Biochemist: How does an antibody grip a surface where acidic residues, exposed hydrophobic side chains and a helix of mixed charge all lie close together? That is the problem posed by this DUF3303 domain-containing protein from unclassified Acidimicrobiaceae.

The target sequence is: MIFHVYHYHNELTCPINDTDLFLSSFGSVVDSLEANNITVMGAWIDGPGHKSFYIIDADSADDIHNGLHPIIARGTAVITPVADLQKRSKEVAEGQ

The starting antibody Fv is: VH: EVQLVESGGGLVQPGGSLRLSCAASGFTFSLYDMNWVRQAPGKGLEWVGQIGRKAKNYTTHYAESVKGRFTISRDDSKNSLYLQMNSLKTEDTAVYYCARLDSGGYYEHYWGQGTTVTVSS VL: DIVMTQTPLSLSVTPGQPASISCKSSQSSDLDYVPAFFNWVLQKPGQSPQRLIYEASNRASGVPDRFSGSGSGTDFTLKISRVEAEDVGVYYCMQEMRGITFGQGTKLEIK

Predicted structure:
Amino acid sequence: MIFHVYHYHNELTCPINDTDLFLSSFGSVVDSLEANNITVMGAWIDGPGHKSFYIIDADSADDIHNGLHPIIARGTAVITPVADLQKRSKEVAEGQ
Amino acid sequence: EVQLVESGGGLVQPGGSLRLSCAASGFTFSLYDMNWVRQAPGKGLEWVGQIGRKAKNYTTHYAESVKGRFTISRDDSKNSLYLQMNSLKTEDTAVYYCARLDSGGYYEHYWGQGTTVTVSS
Amino acid sequence: DIVMTQTPLSLSVTPGQPASISCKSSQSSDLDYVPAFFNWVLQKPGQSPQRLIYEASNRASGVPDRFSGSGSGTDFTLKISRVEAEDVGVYYCMQEMRGITFGQGTKLEIK
Repeated sequence: MIFHVYHYHNELTCPINDTDLFLSSFGSVVDSLEANNITVMGAWIDGPGHKSFYIIDADSADDIHNGLHPIIARGTAVITPVADLQKRSKEVAEGQ
Repeated sequence: EVQLVESGGGLVQPGGSLRLSCAASGFTFSLYDMNWVRQAPGKGLEWVGQIGRKAKNYTTHYAESVKGRFTISRDDSKNSLYLQMNSLKTEDTAVYYCARLDSGGYYEHYWGQGTTVTVSS
Repeated sequence: DIVMTQTPLSLSVTPGQPASISCKSSQSSDLDYVPAFFNWVLQKPGQSPQRLIYEASNRASGVPDRFSGSGSGTDFTLKISRVEAEDVGVYYCMQEMRGITFGQGTKLEIK
């Protein structure tokens, strides 16, 4: 199932001035997700906005929770099931 | 129109083998994961297994009750799904459905009409 | 494997009356996105199954608004506000974490 993950934090928890903390948190979250049987389709950051965005394909809620572990305590994650727009568009065009 | 048509059901003795087929039409078969689901007489639905779409490199998953005895395969060039059943037991007696069970509300669920497998001596 | 336990297994309802079906999952997670993996399916007599509810609470296309789903964590509920004759069949909860699991089914009949 494909999910959009919206993660946000604030200036108090931001690792912008701590390279080691950044690398062990946001810099490691893609590897952590992949180690938990999740396909990461994309990962993006808005540094000035204290936001990050992920598109993932996951088979279990626990895999998502475990995969997000590097950033779970550093902010808030909003996790939303989404659909593949191009696949859906083709299905609609075929009358489905 | 999406259609799923199962075939290959029949009577088989315990320990025997049987191969089911499912002919798919009305959608781009290679873009979808495909499932087998069975229903024993007078019983509920039981998932048998899944084969992933081309983008998932055709990875298979099985229910524990059939793991090691059943093999799911597909041929995207023939729009066909297969279930090879070996070491059949009486508890494998069921109607077997081919199903497209994509997640979320943007994708409809589609089921075939089923094919009957009877395992008895 | 995850086990889905439905209650009741059989339900006899007068037309126009409400019905409620409970489903409990053996998985213990209480994460707020767990409901994304939960569905309700109806198998009408002599028909293939059809999905009623996806993501625990959303009605599938063409499903009347008298059907509603709710739940989170391990406990999920399907409600029919006013049962009609066309609602007869067997209702299954269905989870899709690490494969697919169905509940035992609930047979709905008209009294």

Structural biologist: It has to pair charges while shielding the greasy patches from water. All structures and binding changes here come from a computational model's assessment of each variant's interface, not from measurement. Numbering runs sequentially along each chain, and residues without a heavy-chain or light-chain label are the target's.

Biochemist: What does heavy-chain Y106W + light-chain S29T do in the first round?

Structural biologist: It is predicted to be strongly deleterious. Originally, heavy-chain Tyr106 in CDR-H3 rests against Ala83 and Arg88, and light-chain Ser29 in CDR-L1 hydrogen-bonds to Asp62. The variant cannot be placed reliably, so contacts offer no explanation. The start remains the running best.

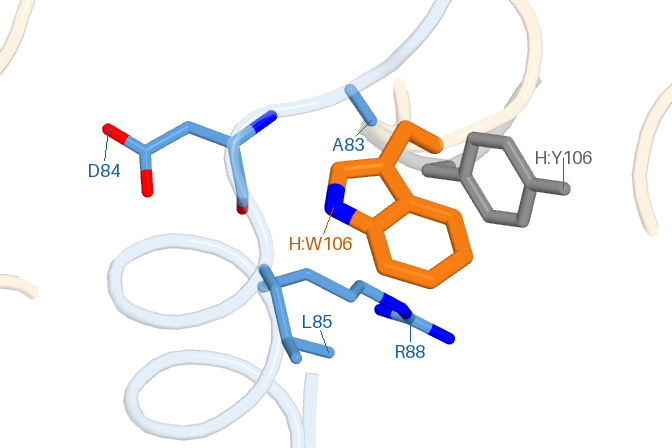
Heavy-chain Y106W is overlaid on the earlier pose near Ala83 and Arg88, with the old side chain gray, the new one orange and target residues blue. The close-ups each come from a single predicted structure, whose polar contacts are dashed; some don't hold up in repeat predictions, and the text doesn't count them.

Biochemist: And heavy-chain T28W + Y106D?

Structural biologist: That is also predicted to be strongly deleterious. It replaces the same tyrosine and a CDR-H1 threonine that hydrogen-bonds to Lys90. Again no trustworthy pose emerges, though the shared loss makes the tyrosine a suspect.

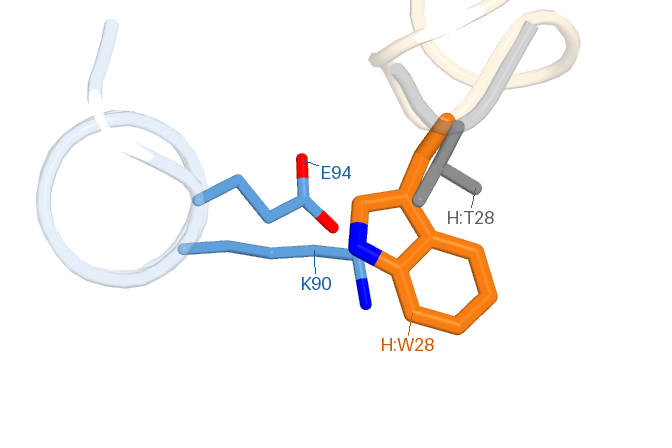
Heavy-chain T28W is overlaid on the earlier pose beside Lys90 and Glu94.

Biochemist: How about heavy-chain G52R + light-chain M97E?

Structural biologist: The pair is predicted to be beneficial and becomes the running best. In CDR-H2, where glycine makes no lasting contact, arginine forms a salt bridge with Asp59. In CDR-L3, glutamate keeps methionine's contact with Ser60 and adds a hydrogen bond to the Ala61 backbone. Either mutation could supply the gain.

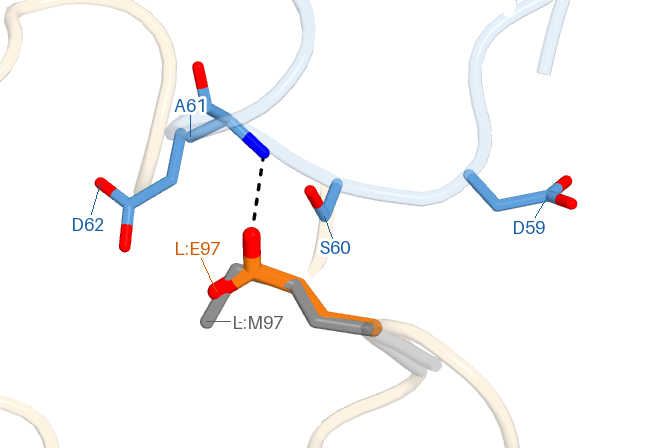
Light-chain M97E is shown with Ser60 and Ala61.

Biochemist: From there, what about heavy-chain R52K + light-chain Y33F?

Structural biologist: The effect is predicted to be neutral, so neither is kept. Lysine still pairs with Asp59. In CDR-L1, phenylalanine loses tyrosine's hydrogen bonds to the Ala61 and His65 backbone but still lies against Ala61, Ile64 and Ile79. The ring seems to matter more than its hydroxyl.

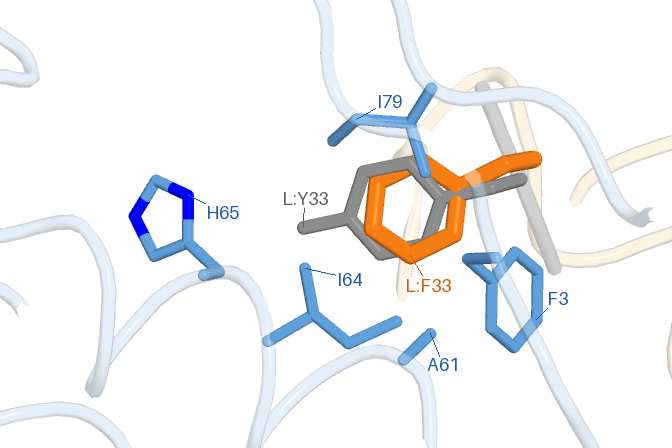
Light-chain Y33F appears among Ala61, Ile64, His65 and Ile79.

Biochemist: What comes of light-chain E97V + R98N?

Structural biologist: Together they are predicted to be deleterious. Valine loses the hydrogen bond to Ala61 and only grazes the target. Asparagine keeps the backbone bond to Asp59 but gives up arginine's Ser60 contacts and Asp63 salt bridge. Both losses plausibly contribute.

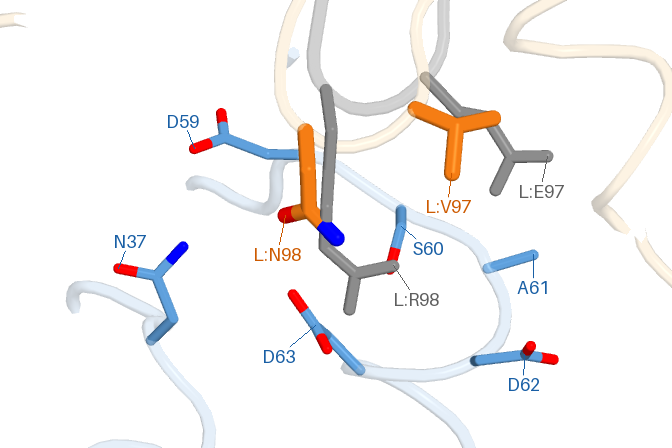
Light-chain E97V + R98N is shown with Asp59, Ser60, Ala61 and Asp63.

Biochemist: And heavy-chain G26R + S103R?

Structural biologist: This round is predicted to be neutral, and the running best stands. Heavy-chain position 26 only brushes Glu94 either way. Heavy-chain Arg103 retains serine's Met1 contact and adds a salt bridge to Asp59, but heavy-chain Asp102 loses its bridge to Lys87, perhaps cancelling the gain.

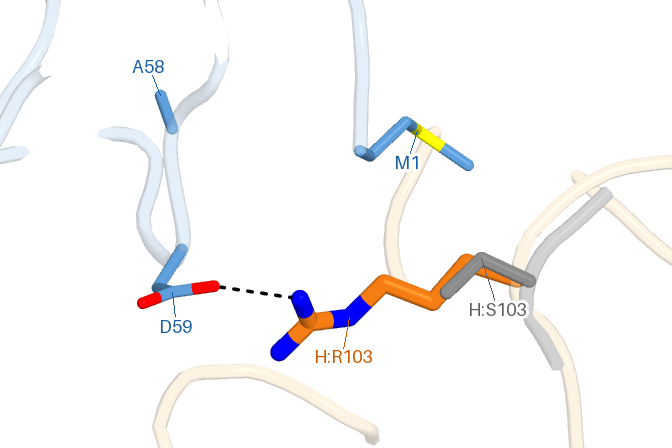
Heavy-chain S103R is drawn beside Met1 and Asp59.

Biochemist: What does reversing a charge with light-chain E97K do?

Structural biologist: The reversal is predicted to be deleterious. Lysine still touches Ser60 and even pairs with Asp62, but the hydrogen bond to the Ala61 backbone goes. That suggests a hydrogen-bond acceptor suits this spot better than a positive charge, despite the acidic neighbours.

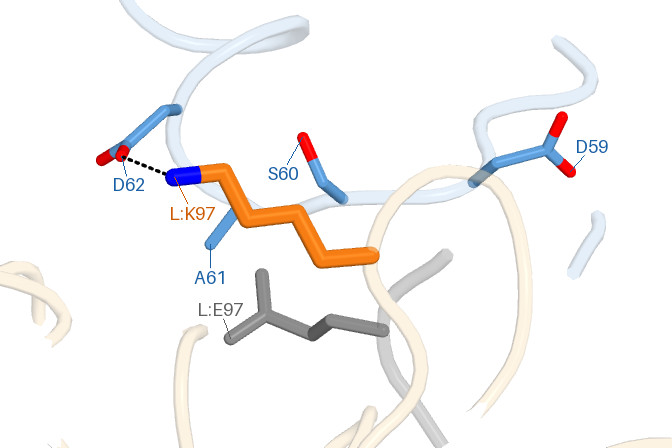
Light-chain E97K appears with Ser60, Ala61 and Asp62.

Biochemist: And heavy-chain Y32F?

Structural biologist: It is predicted to be neutral and is not carried forward. This CDR-H1 ring stays against Lys87 while losing its hydrogen bond to Glu91, so the hydroxyl looks dispensable.

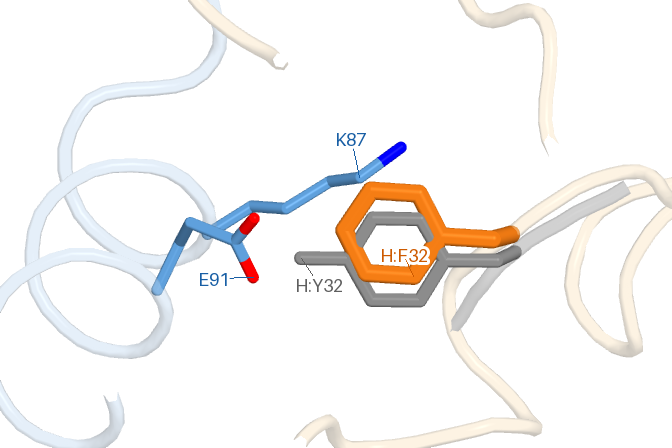
Heavy-chain Y32F is shown with Lys87 and Glu91.

Biochemist: How does light-chain A36F fare?

Structural biologist: It is predicted to be beneficial, giving a new running best. Alanine in this CDR-L1 position touches Met1 and Phe3, whereas phenylalanine spans Phe3, Ile79 and Pro81 on the target's strands. Covering that hydrophobic patch apparently outweighs the loss of light-chain Tyr33's hydrogen bonds to the target backbone.

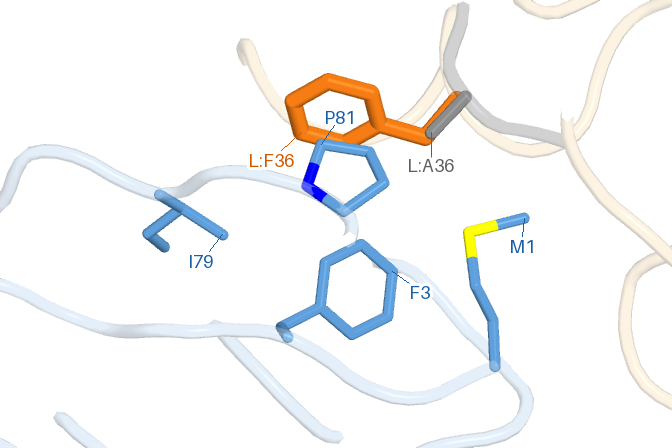
Light-chain A36F is drawn with Met1, Phe3, Ile79 and Pro81.

Biochemist: What about heavy-chain S103D + Y107N?

Structural biologist: These CDR-H3 mutations are predicted to be deleterious. Tyrosine lies along Ala83, Lys87, Arg88 and Glu91, while the smaller asparagine hardly reaches the helix. Aspartate also loosens serine's contact with Met1. Lost packing is the likely cost, though I cannot apportion it.

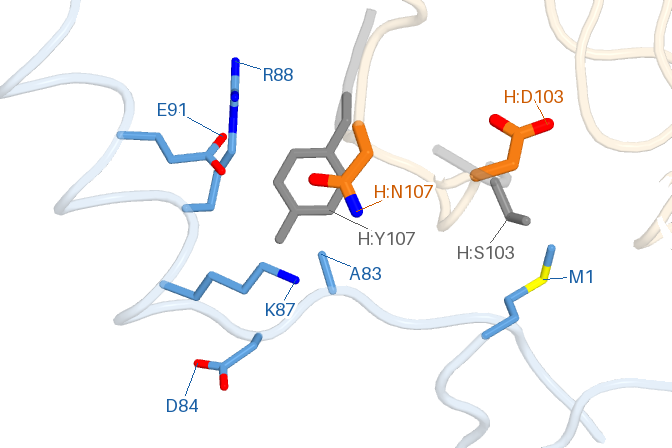
Heavy-chain S103D + Y107N appears with Met1, Lys87, Arg88 and Glu91.

Biochemist: And light-chain F36P?

Structural biologist: Proline is predicted to be deleterious. It makes no persistent contact where phenylalanine covers Phe3, Ile79 and Pro81. Light-chain Tyr33 also loses much of its packing, hinting that the loop rearranges.

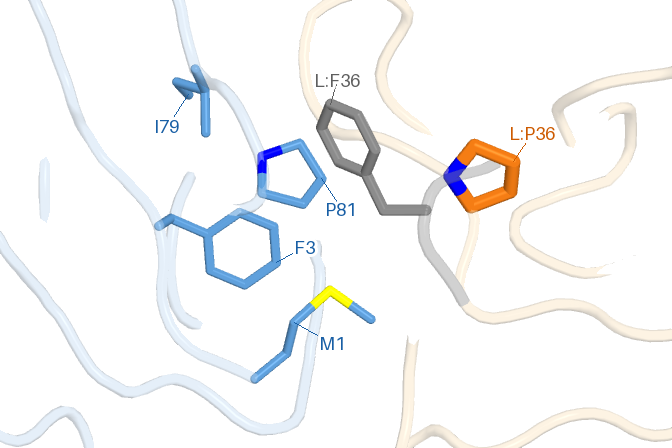
Light-chain F36P is shown near Phe3, Ile79 and Pro81.

Biochemist: What happens with heavy-chain Y106N + light-chain F36I?

Structural biologist: The combination is predicted to be strongly deleterious. Asparagine keeps Ala83 but loses tyrosine's Val82 contact and backbone hydrogen bond to Arg88. Isoleucine stays on the hydrophobic patch, trading Ile79 for Met1. The bridge from heavy-chain Asp102 to Lys87 also goes. Suspicion again falls on losing the tyrosine, though that mutation is not isolated.

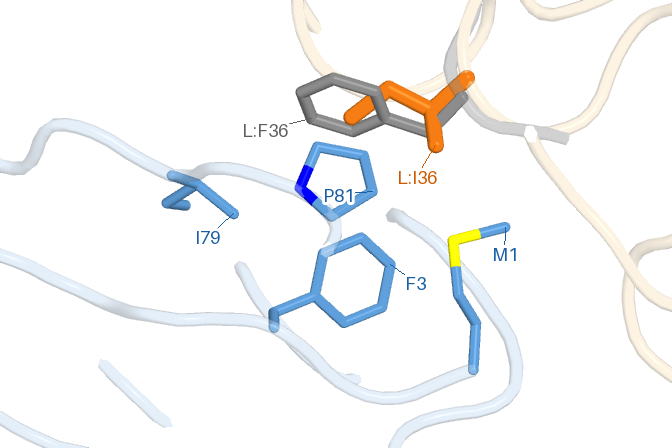
Light-chain F36I appears with Met1, Phe3, Ile79 and Pro81.

Biochemist: And heavy-chain L31D + light-chain L31H?

Structural biologist: This round is predicted to be beneficial, and both join the running best. In CDR-H1, aspartate preserves leucine's Lys87 contacts and adds a salt bridge to Lys90. In CDR-L1, histidine stays against Ala61 and His65 and turns a simple contact with Asp62 into a hydrogen bond. Polar groups plausibly suit these charged surroundings, but neither earns sole credit.

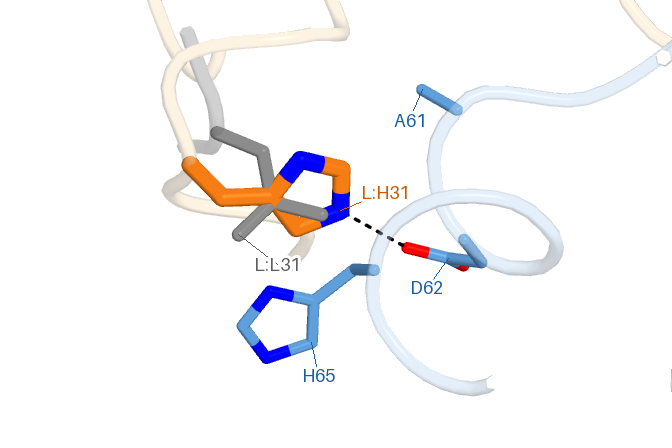
Light-chain L31H is drawn with Ala61, Asp62 and His65.

Biochemist: What does heavy-chain K56F do?

Structural biologist: On its own, it is predicted to be strongly deleterious. The CDR-H2 lysine forms a salt bridge with Asp57, whereas phenylalanine merely leans on it. Heavy-chain Arg53 loses its Asp57 bridge too, although heavy-chain Arg52 gains one. Putting a nonpolar ring against a carboxylate is probably costly.

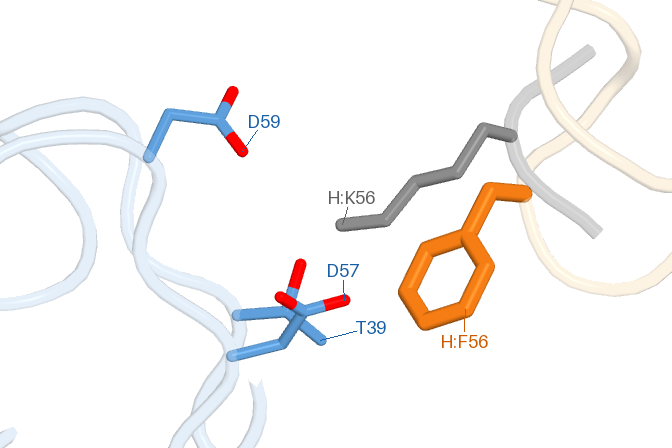
Heavy-chain K56F is shown with Thr39, Asp57 and Asp59.

Biochemist: How about light-chain Y33R?

Structural biologist: Arginine there is predicted to be deleterious. Tyrosine nestles among Ala61, Ile64, His65 and Ile79, but its replacement finds no stable partner. Since phenylalanine is tolerated, this largely nonpolar surface appears to favor a ring.

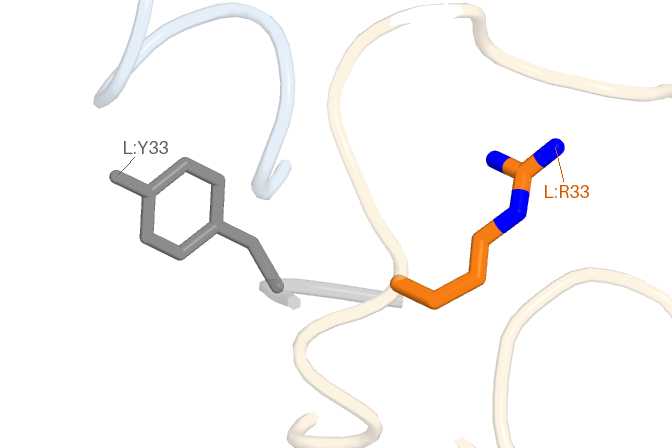
Light-chain Y33R is shown with the old binder overlaid on the new pose and no target residue close enough to draw.

Biochemist: And light-chain F36Y + E97Y?

Structural biologist: They are predicted to be deleterious as a pair. Light-chain Tyr36 keeps Phe3 and Pro81 but exchanges packing against Ile79 for a hydrogen bond to its backbone. Light-chain Tyr97 bonds to Asp62 in place of glutamate's bonds to Ser60 and Ala61. The new bonds seem not to repay what is lost.

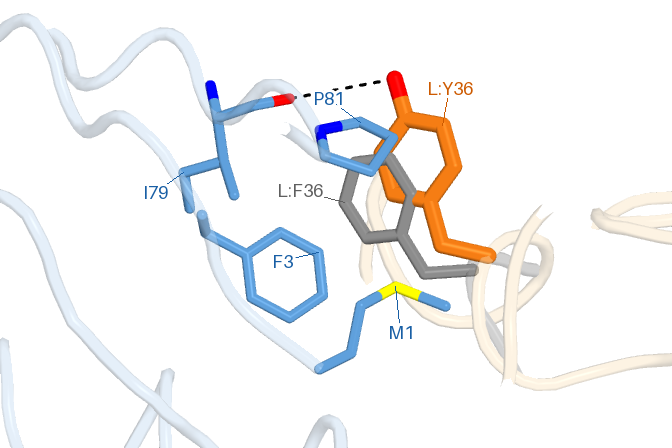
Light-chain F36Y appears beside Phe3, Ile79 and Pro81.

Biochemist: What about heavy-chain Y32E?

Structural biologist: That mutation is predicted to be deleterious. Glutamate gains a salt bridge to Lys87 but puts negative charge near Glu91, the tyrosine's hydrogen-bond partner. Heavy-chain Asp31 also loses its bridge to Lys90. Repulsion and the missing ring could both explain why it fares worse than phenylalanine.

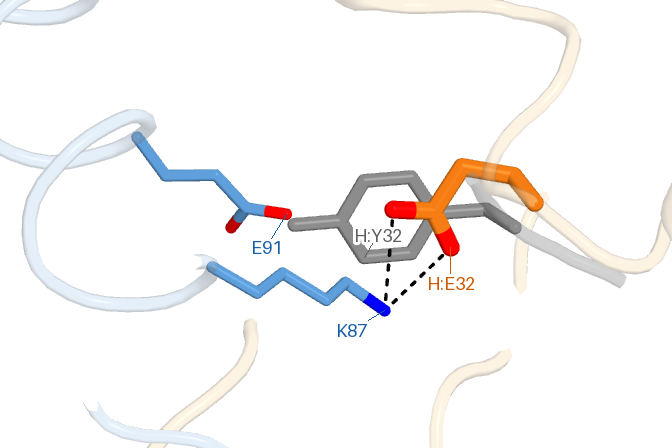
Heavy-chain Y32E is drawn with Lys87 and Glu91.

Biochemist: Which design comes out best overall?

Structural biologist: The one carrying heavy-chain L31D + G52R and light-chain L31H + A36F + M97E. It is predicted to bind far better than the start, with a confidently modelled interface.

Its sequence is: VH: EVQLVESGGGLVQPGGSLRLSCAASGFTFSDYDMNWVRQAPGKGLEWVGQIRRKAKNYTTHYAESVKGRFTISRDDSKNSLYLQMNSLKTEDTAVYYCARLDSGGYYEHYWGQGTTVTVSS VL: DIVMTQTPLSLSVTPGQPASISCKSSQSSDHDYVPFFFNWVLQKPGQSPQRLIYEASNRASGVPDRFSGSGSGTDFTLKISRVEAEDVGVYYCMQEERGITFGQGTKLEIK

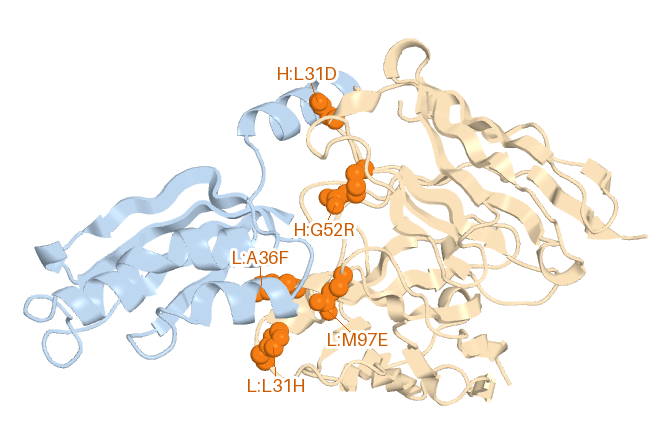
The whole final complex shows the target in pale blue and the binder in pale orange, with side chains that differ from the start as orange spheres.

Biochemist: So what does this target want from a binder?

Structural biologist: The predictions favor positive side chains at heavy-chain positions 52, 53 and 56 facing Asp57 and Asp59, and light-chain Arg98 facing Asp63. They favor aromatic rings at light-chain positions 33 and 36 over Ile64, Ile79, Phe3 and Pro81, and at heavy-chain positions 32, 106 and 107 along the stretch from Val82 to Glu91. Light-chain Glu97 supplies an acceptor for the Ala61 backbone, while heavy-chain Asp31 and light-chain His31 give Lys90 and Asp62 polar partners. Several of these preferences rest only on paired mutations or modelled contacts.

They disfavor trading those rings for small or charged residues, setting a hydrophobe against Asp57, or placing an acid beside Glu91. A new salt bridge or hydrogen bond is no assurance of better predicted binding when it displaces contacts that already fit.